# Tuning a minibinder against a Monosporascus But2 domain protein

The target is the ubiquitin 3 binding protein But2 C-terminal domain-containing protein from Monosporascus.

Target sequence: MGSFLNRFAGLSALFAAAYAQDFNISTQYYEGGQLFHSRVWYGDGNLYVGAKVPASVQTAFNITILNVLANPLYIAPVEPGVQLPEGTFLTVNNATDAKDPVLATDDASALGPEYTLNWVRWGILLLPHDGTFKLDFNFYLGETDEPGTSVVRWSNAGTVVEGRRVNLTATITR

Starting binder: SIVSRETQEEFLDGETLMELRDGVDVKDRAAVRKFIKKKAKQKGFDFSESQIDQLVDVAMAMLG

Folding the sequences together gives this model.
Amino acid sequence: MGSFLNRFAGLSALFAAAYAQDFNISTQYYEGGQLFHSRVWYGDGNLYVGAKVPASVQTAFNITILNVLANPLYIAPVEPGVQLPEGTFLTVNNATDAKDPVLATDDASALGPEYTLNWVRWGILLLPHDGTFKLDFNFYLGETDEPGTSVVRWSNAGTVVEGRRVNLTATITR
Amino acid sequence: SIVSRETQEEFLDGETLMELRDGVDVKDRAAVRKFIKKKAKQKGFDFSESQIDQLVDVAMAMLG
Repeated sequence: MGSFLNRFAGLSALFAAAYAQDFNISTQYYEGGQLFHSRVWYGDGNLYVGAKVPASVQTAFNITILNVLANPLYIAPVEPGVQLPEGTFLTVNNATDAKDPVLATDDASALGPEYTLNWVRWGILLLPHDGTFKLDFNFYLGETDEPGTSVVRWSNAGTVVEGRRVNLTATITR
Repeated sequence: SIVSRETQEEFLDGETLMELRDGVDVKDRAAVRKFIKKKAKQKGFDFSESQIDQLVDVAMAMLG
């Protein structure tokens, strides 16, 4: 029973991997008739954009998505020798009015009840999915202690947020 | 005829979805439809009226 399902799941993953493509995560936004992109990197369980690592962040590195079609979205370090627990995934807090940063963790049991592990891809967009047909894409850039570096946050639809709203995207690295 | 998923994703891209969410009452079908028709002309898509309605349904399901 499980081996039969694993074989079908394995064929799907193998087919996707046959293109030998890694995906970066980026933010994008529109301003003044131009589209801007910034590469996302990992810092102490959160996601950031910007050139400098905030002083409050101890461990920072670039990441790749292991399987852009998977749920949960698992990540891994790009740099050799960097360690991240196997099975680290991305999640967002879908609680009403929550403004928590996007979280990278390997510990699903520690999550609050409204965190969602479900993601949908729409073209290059990465969208949290709450198990209904509705998709939500209310990502925004929050302040950090390092000017010019922002933390990626998410809030459900209808929450008023302070910060530049962005899309979260998966883009091919090679 | 039916708009393919690939064409839906190409037309309703991140910029278009953000513009719709920020500028239109997404619970107002007529307003969404007007936006979709205008955007189709701007982006050079030649959709039938039934294809426009399909795209309106998709956009409202995503954003409403």

All structures and binding outcomes here are computed, not measured.

## Variant 1: M18W/V58T

Binder Met18, in helix 2, touches target Val166 and Asn167, while Val58, in helix 4, touches target Trp122. M18W/V58T is predicted to favor binding and becomes the working design. Trp18 adds target Phe137 and Arg165, and Thr58 keeps the Trp122 contact. The broad indole probably covers this patch better, though neither mutation is isolated.

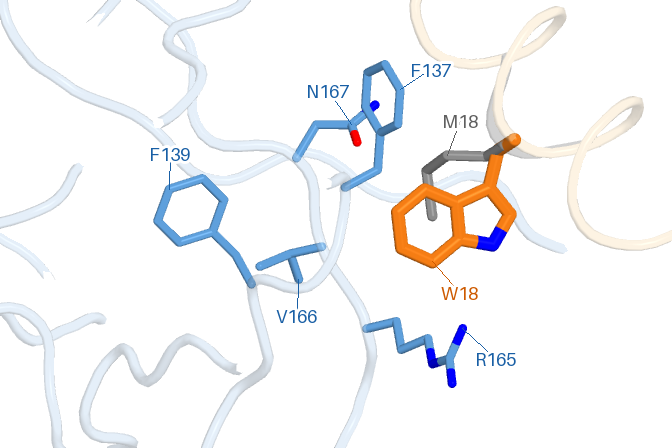
M18W near target Phe137, Arg165, Val166 and Asn167, with the old side chain gray, the new one orange and target residues blue. Throughout, dashed lines are the polar contacts of just the one model drawn; the text follows the consensus of the predictions, so the two can differ.

## Variant 2: Q8L/L12W

Gln8 in helix 1 and Leu12 in the following loop both lean on target Trp122, and Leu12's backbone hydrogen-bonds to it. Carrying Q8L/L12W, the binder is predicted to bind far worse than the working design. Those contacts survive, but binder Ala61 loses target Phe133. A second tryptophan may crowd the site, although Leu8 could also contribute.

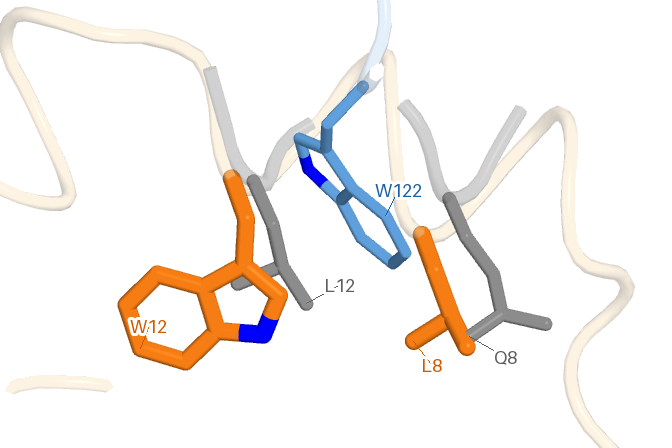
Q8L/L12W beside target Trp122.

## Variant 3: R5E/D22E

Arg5 in helix 1 rests on target Trp122 and hydrogen-bonds to the Arg121 backbone; Asp22 in helix 2 grazes target Arg165. R5E/D22E weakens predicted affinity. Glu5 meets target Arg7 instead, Glu22 finds no lasting partner, and binder Glu9 loses its hydrogen bond to target Gly123. Binder Trp18 gains target Tyr29 and Tyr30, apparently too little compensation.

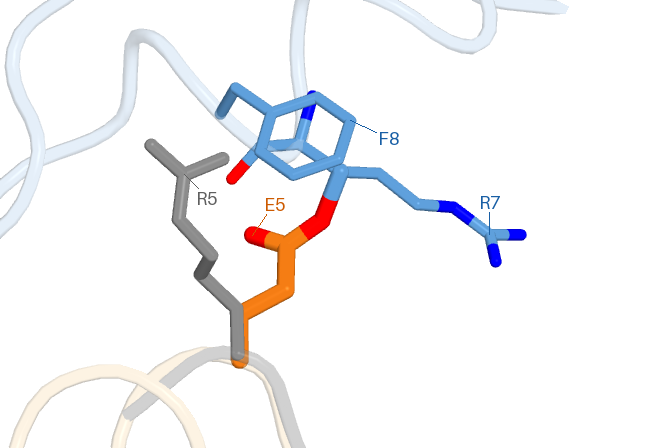
R5E near target Arg7 and Phe8, with the old binder overlaid on the new pose.

## Variant 4: L12M/L17P

Leu12 holds target Trp122, and Leu17 in helix 2 touches target Phe137. In the models, L12M/L17P appears to compromise binding severely. No reliable pose emerges. Proline lacks the amide hydrogen a helix needs, making it a plausible cause, but Met12 cannot be cleared.

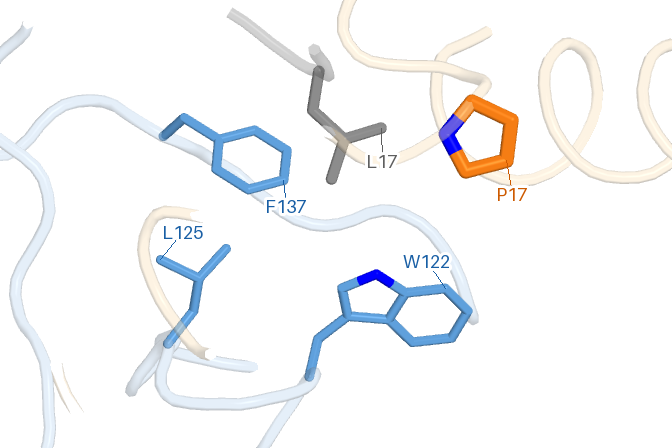
L17P overlaid on the earlier pose, near target Trp122, Leu125 and Phe137.

## Variant 5: T58V/M62V

In helix 4, Thr58 touches target Trp122, while Met62 touches Trp122, Phe133 and Leu135 and forms a backbone hydrogen bond with Leu135. With T58V/M62V, predicted binding goes down. Val62 keeps everything except Phe133, perhaps because it is too short. Binder Leu17 gains Trp122, but Ala61 loses Phe133 and Arg5 loses its bond to target Arg121.

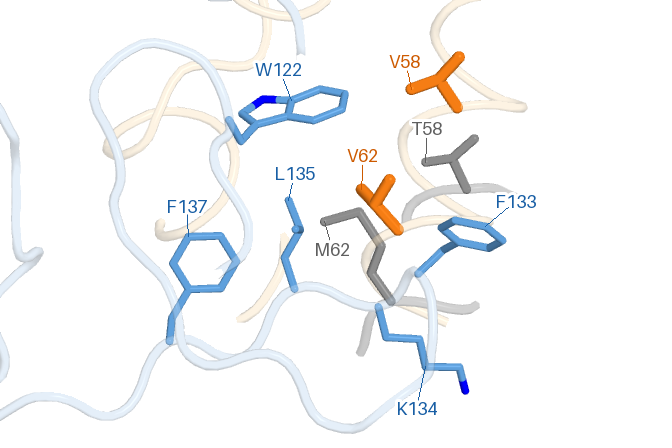
T58V/M62V near target Trp122, Phe133 and Leu135.

## Variant 6: E9L/G14M

Glu9 in helix 1 touches target Trp122 and Gly123 and hydrogen-bonds to the Gly123 backbone; Gly14 in helix 2 skims target Leu125 and Asn167. E9L/G14M is predicted to be highly unfavorable for binding. The complex cannot be modelled with confidence. Leucine cannot make that side-chain hydrogen bond, and methionine may not fit where glycine sat.

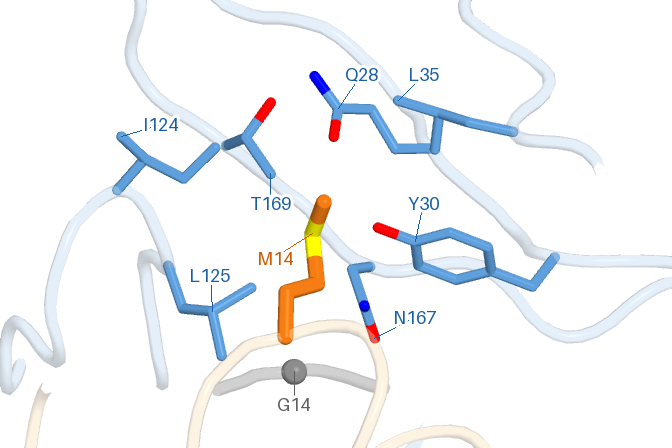
G14M near target Tyr30, Leu125 and Asn167.

## Variant 7: R5E

Here only Arg5 changes, the residue contacting target Arg121 and Trp122. Carrying R5E, the binder is expected to bind worse than the working design. Glu5 touches target Ser3 and forms a salt bridge with Arg7, while binder Ala61 loses target Phe133. The new charge pair seems a poor substitute for arginine's hydrogen bond and its contact with the indole.

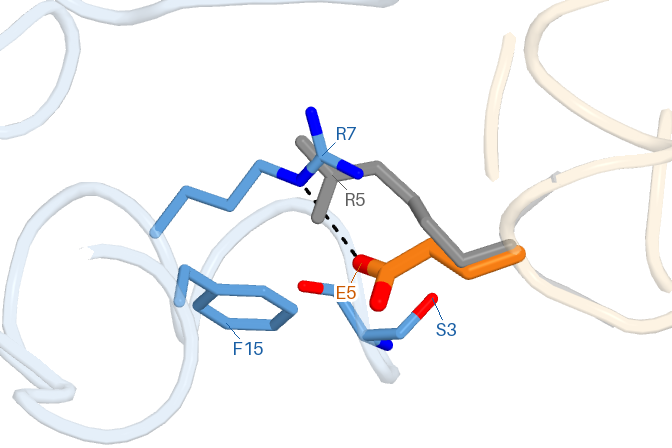
R5E near target Ser3 and Arg7, with the old binder overlaid on the new pose.

## Variant 8: E15D/R21Q

In helix 2, Glu15 lies against target Tyr30, and Arg21 brushes target Asp136, Phe137 and Asn138. E15D/R21Q lowers computed affinity. Asp15 still meets Tyr30 and Gln21 settles against Phe137, so the contacts do not explain the drop. Aspartate's weaker helix preference or the loss of positive charge near Asp136 could matter.

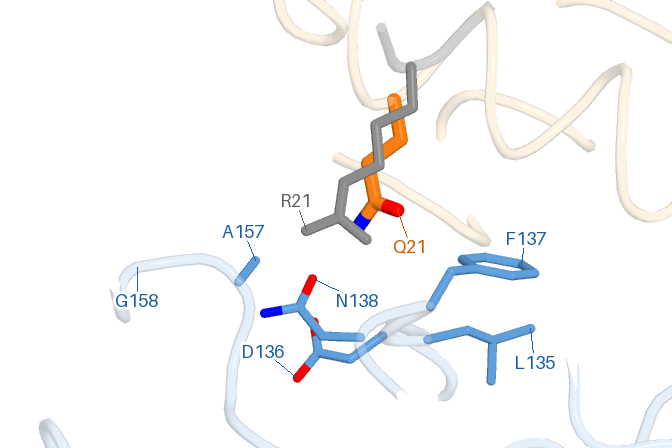
R21Q near target Asp136, Phe137 and Asn138.

## Variant 9: M62L

Met62 spans target Trp122, Phe133 and Leu135. According to the predictions, M62L appears to compromise binding. Like valine earlier, leucine keeps Trp122, Leu135 and the backbone hydrogen bond but misses Phe133. Methionine's long, flexible chain probably fits here better than a branched one.

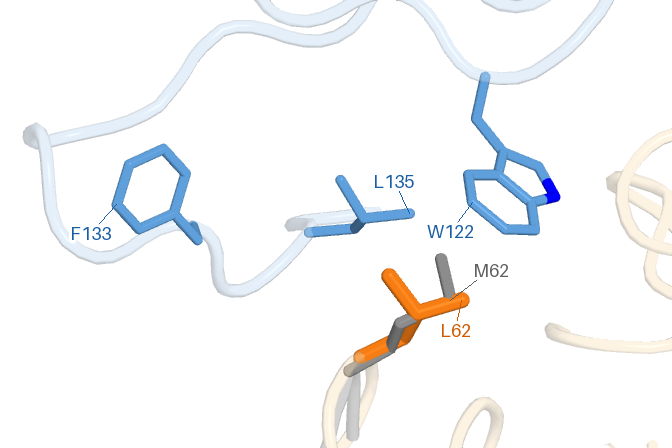
M62L near target Trp122, Phe133 and Leu135, with the old binder overlaid on the new pose.

## Variant 10: R5A

Arg5 bonds to the backbone of target Arg121 and lies against Trp122. With R5A, predicted binding falls. Ala5 makes no consistent contact, and binder Glu9 loses its bond to target Gly123. Since a neutral replacement also costs binding, glutamate's problem was probably the missing arginine rather than just its own charge.

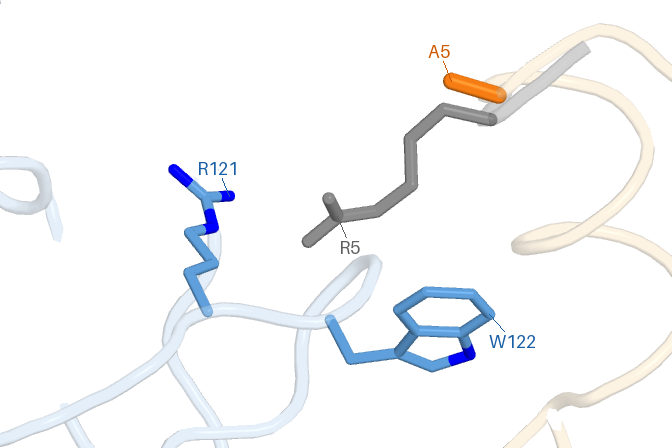
R5A near target Arg121 and Trp122.

## Variant 11: W18I/R21K

Trp18 covers target Phe137, Arg165, Val166 and Asn167, while Arg21 lightly touches target Asp136, Phe137 and Asn138. W18I/R21K is predicted to be strongly unfavorable for binding. No dependable pose is found. Trading a broad ring for isoleucine is the more drastic change, but this pair alone cannot separate the effects.

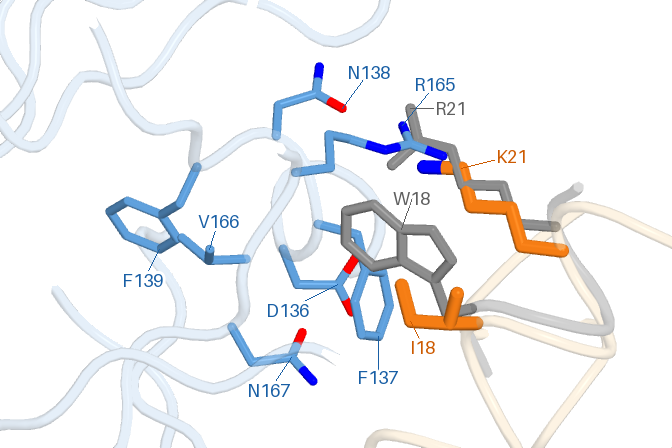
W18I/R21K near target Asp136, Phe137, Arg165 and Asn167.

## Variant 12: E9I

Glu9 touches target Trp122 and hydrogen-bonds to the Gly123 backbone. Carrying E9I, the binder is predicted to bind less well than the working design. Ile9 touches both residues but cannot form the bond. Binder Arg5 also loses its bond to target Arg121 and Ala61 loses Phe133, although Trp18 gains a bond to target Asn167. Glu9's polar tip probably helps seat helix 1.

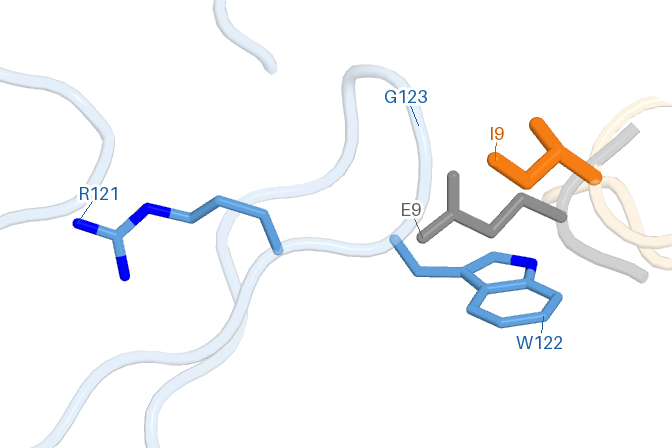
E9I near target Arg121, Trp122 and Gly123.

## Variant 13: Q8K/L12Q

Gln8 and Leu12 both contact target Trp122. Q8K/L12Q sharply weakens predicted affinity. The binder has no trustworthy placement. Every variant replacing Leu12 has fared much worse, suggesting that leucine's size and hydrophobicity suit this spot, though each carried a second mutation.

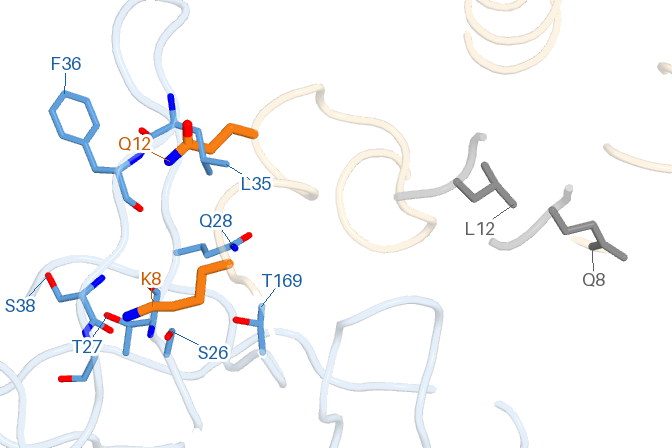
Q8K/L12Q overlaid on the earlier pose, with target Gln28, Leu35, Phe36 and Arg39 among the residues drawn.

## Variant 14: D22P/T58M

Asp22 just reaches target Arg165, and Thr58 touches target Trp122. In the modelling, D22P/T58M appears to impair binding. Met58 adds target Phe133, while Pro22 has no stable contact. Proline may distort helix 2 and removes a negative charge near Arg165, but methionine's share is unknown.

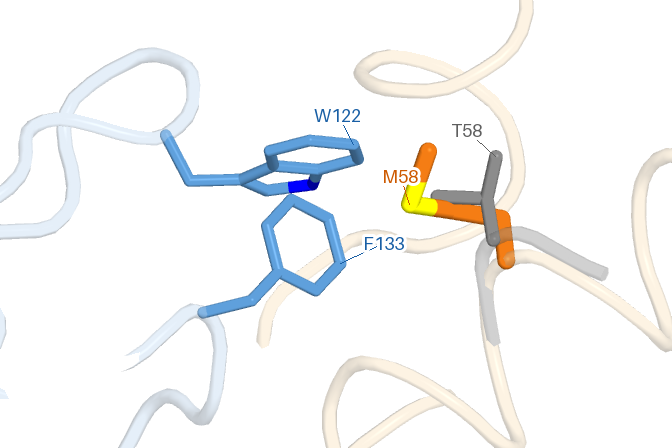
T58M near target Trp122 and Phe133.

## Variant 15: R21K

Arg21 makes only glancing contact with target Asp136, Phe137 and Asn138. With R21K alone, predicted binding goes up greatly, and this becomes the working design. Lys21 merely grazes Phe137, but binder Trp18 gains target Tyr29 and Tyr30 and a hydrogen bond to Asn167. The slimmer lysine may let Trp18 settle in while preserving the charge. This also points to W18I as the problem in variant 11.

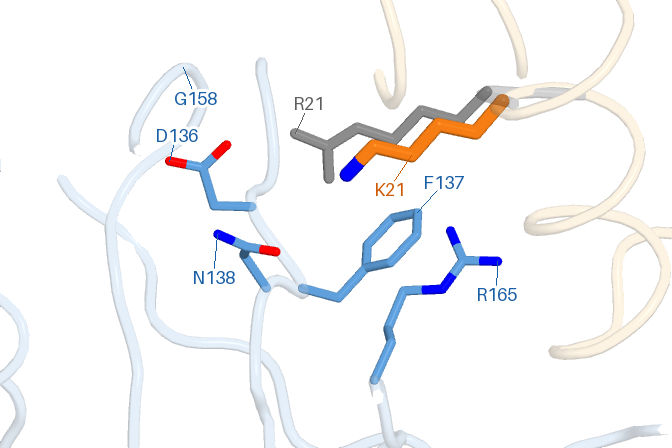
R21K near target Asp136, Phe137, Asn138 and Arg165.

## Variant 16: Q8R

Gln8 lies against target Trp122. Q8R is predicted to be roughly neutral for binding, so the working design keeps Gln8. Arg8 makes the same contact, probably because either long side chain can lie along the ring. Tolerance of a positive charge here makes L12Q the likelier culprit in variant 13.

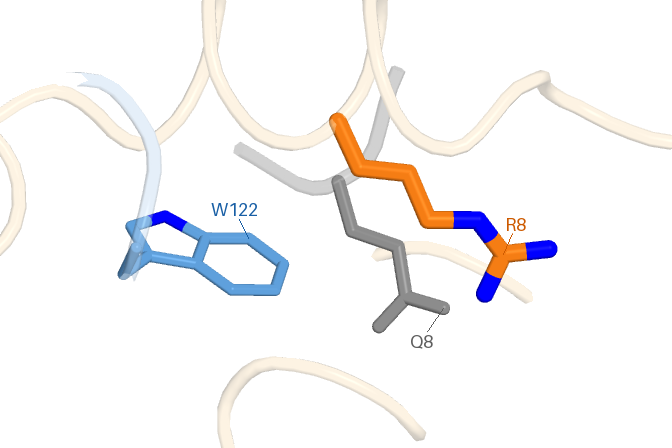
Q8R beside target Trp122.

## Variant 17: E15F

Glu15 rests against target Tyr30. Carrying E15F, the binder is predicted to bind much worse than the working design. Phe15 touches target Gln28, Tyr29, Tyr30 and Leu35, and binder Lys21 gains a salt bridge to target Asp136. However, binder Trp18 loses Tyr30 and Arg5 loses its bond to target Arg121. The new ring may compete with Trp18 and shift the binder.

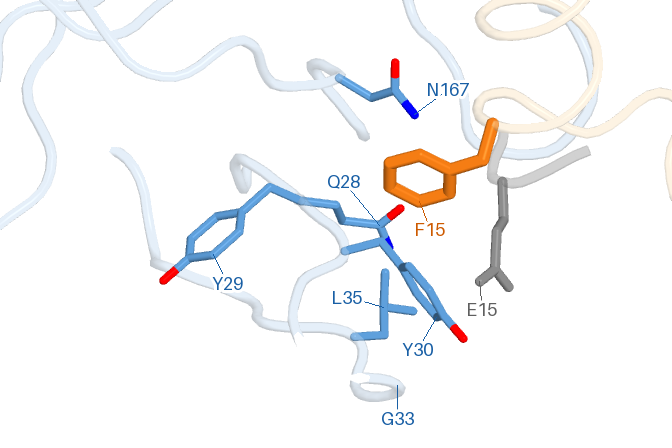
E15F near target Gln28, Tyr29, Tyr30 and Leu35.

## Variant 18: W18F

Trp18 touches target Tyr29, Tyr30, Phe137, Arg165, Val166 and Asn167, and hydrogen-bonds to Asn167. W18F greatly reduces computed affinity. Phe18 retains only Tyr30 and Arg165. Binder Lys21 moves against Phe137, and Glu9 loses its bond to target Gly123. Aromaticity alone seems insufficient, as phenylalanine lacks the indole's breadth and its NH donor.

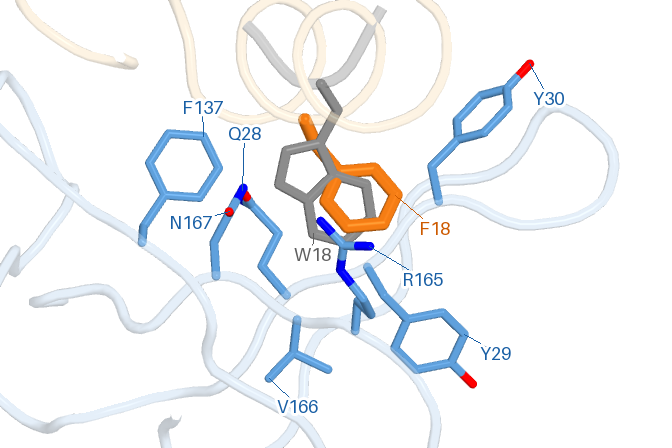
W18F near target Tyr29, Tyr30, Phe137, Arg165 and Asn167.

## What this target wants

The best design is variant 15, carrying M18W/R21K/V58T. It has a confidently modelled interface and is predicted to bind far better than the starting binder.

Final binder: SIVSRETQEEFLDGETLWELKDGVDVKDRAAVRKFIKKKAKQKGFDFSESQIDQLVDTAMAMLG

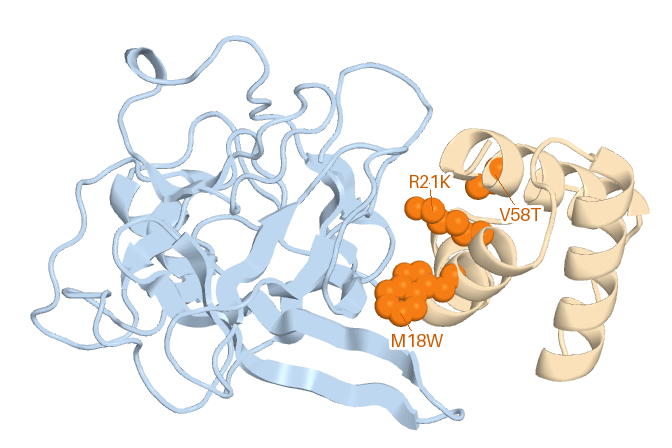
The final complex, with the target pale blue, the binder pale orange and the changed side chains as orange spheres.

The predictions favor surrounding target Trp122 with binder Arg5, Gln8, Glu9, Leu12, Thr58 and Met62. Arg5 and Glu9 supply polar tips for the target backbone at Arg121 and Gly123. Position 12 appears to prefer leucine, and position 62 prefers flexible methionine, while position 8 accepts glutamine or arginine. Thr58's own contribution remains unresolved. The backbones of binder Met62 and Gly64 also bond to target Leu135 and Lys134.

At the neighboring patch, the models favor tryptophan at binder position 18, spanning target Tyr29, Tyr30, Phe137 and Arg165 through Asn167, with lysine nearby at 21. Around them, binder Leu17 and Leu63 contact target Phe137, Glu15 meets Tyr30, and Asp22 pairs with Arg165.

The predictions argue against shrinking Trp18, adding a ring at 15, replacing Arg5, making position 9 hydrophobic or branching position 62. Prolines in helix 2 and bulk at 14 also look risky, though they appear only in paired mutations. Extra contacts do not seem to help when they cost the existing anchors.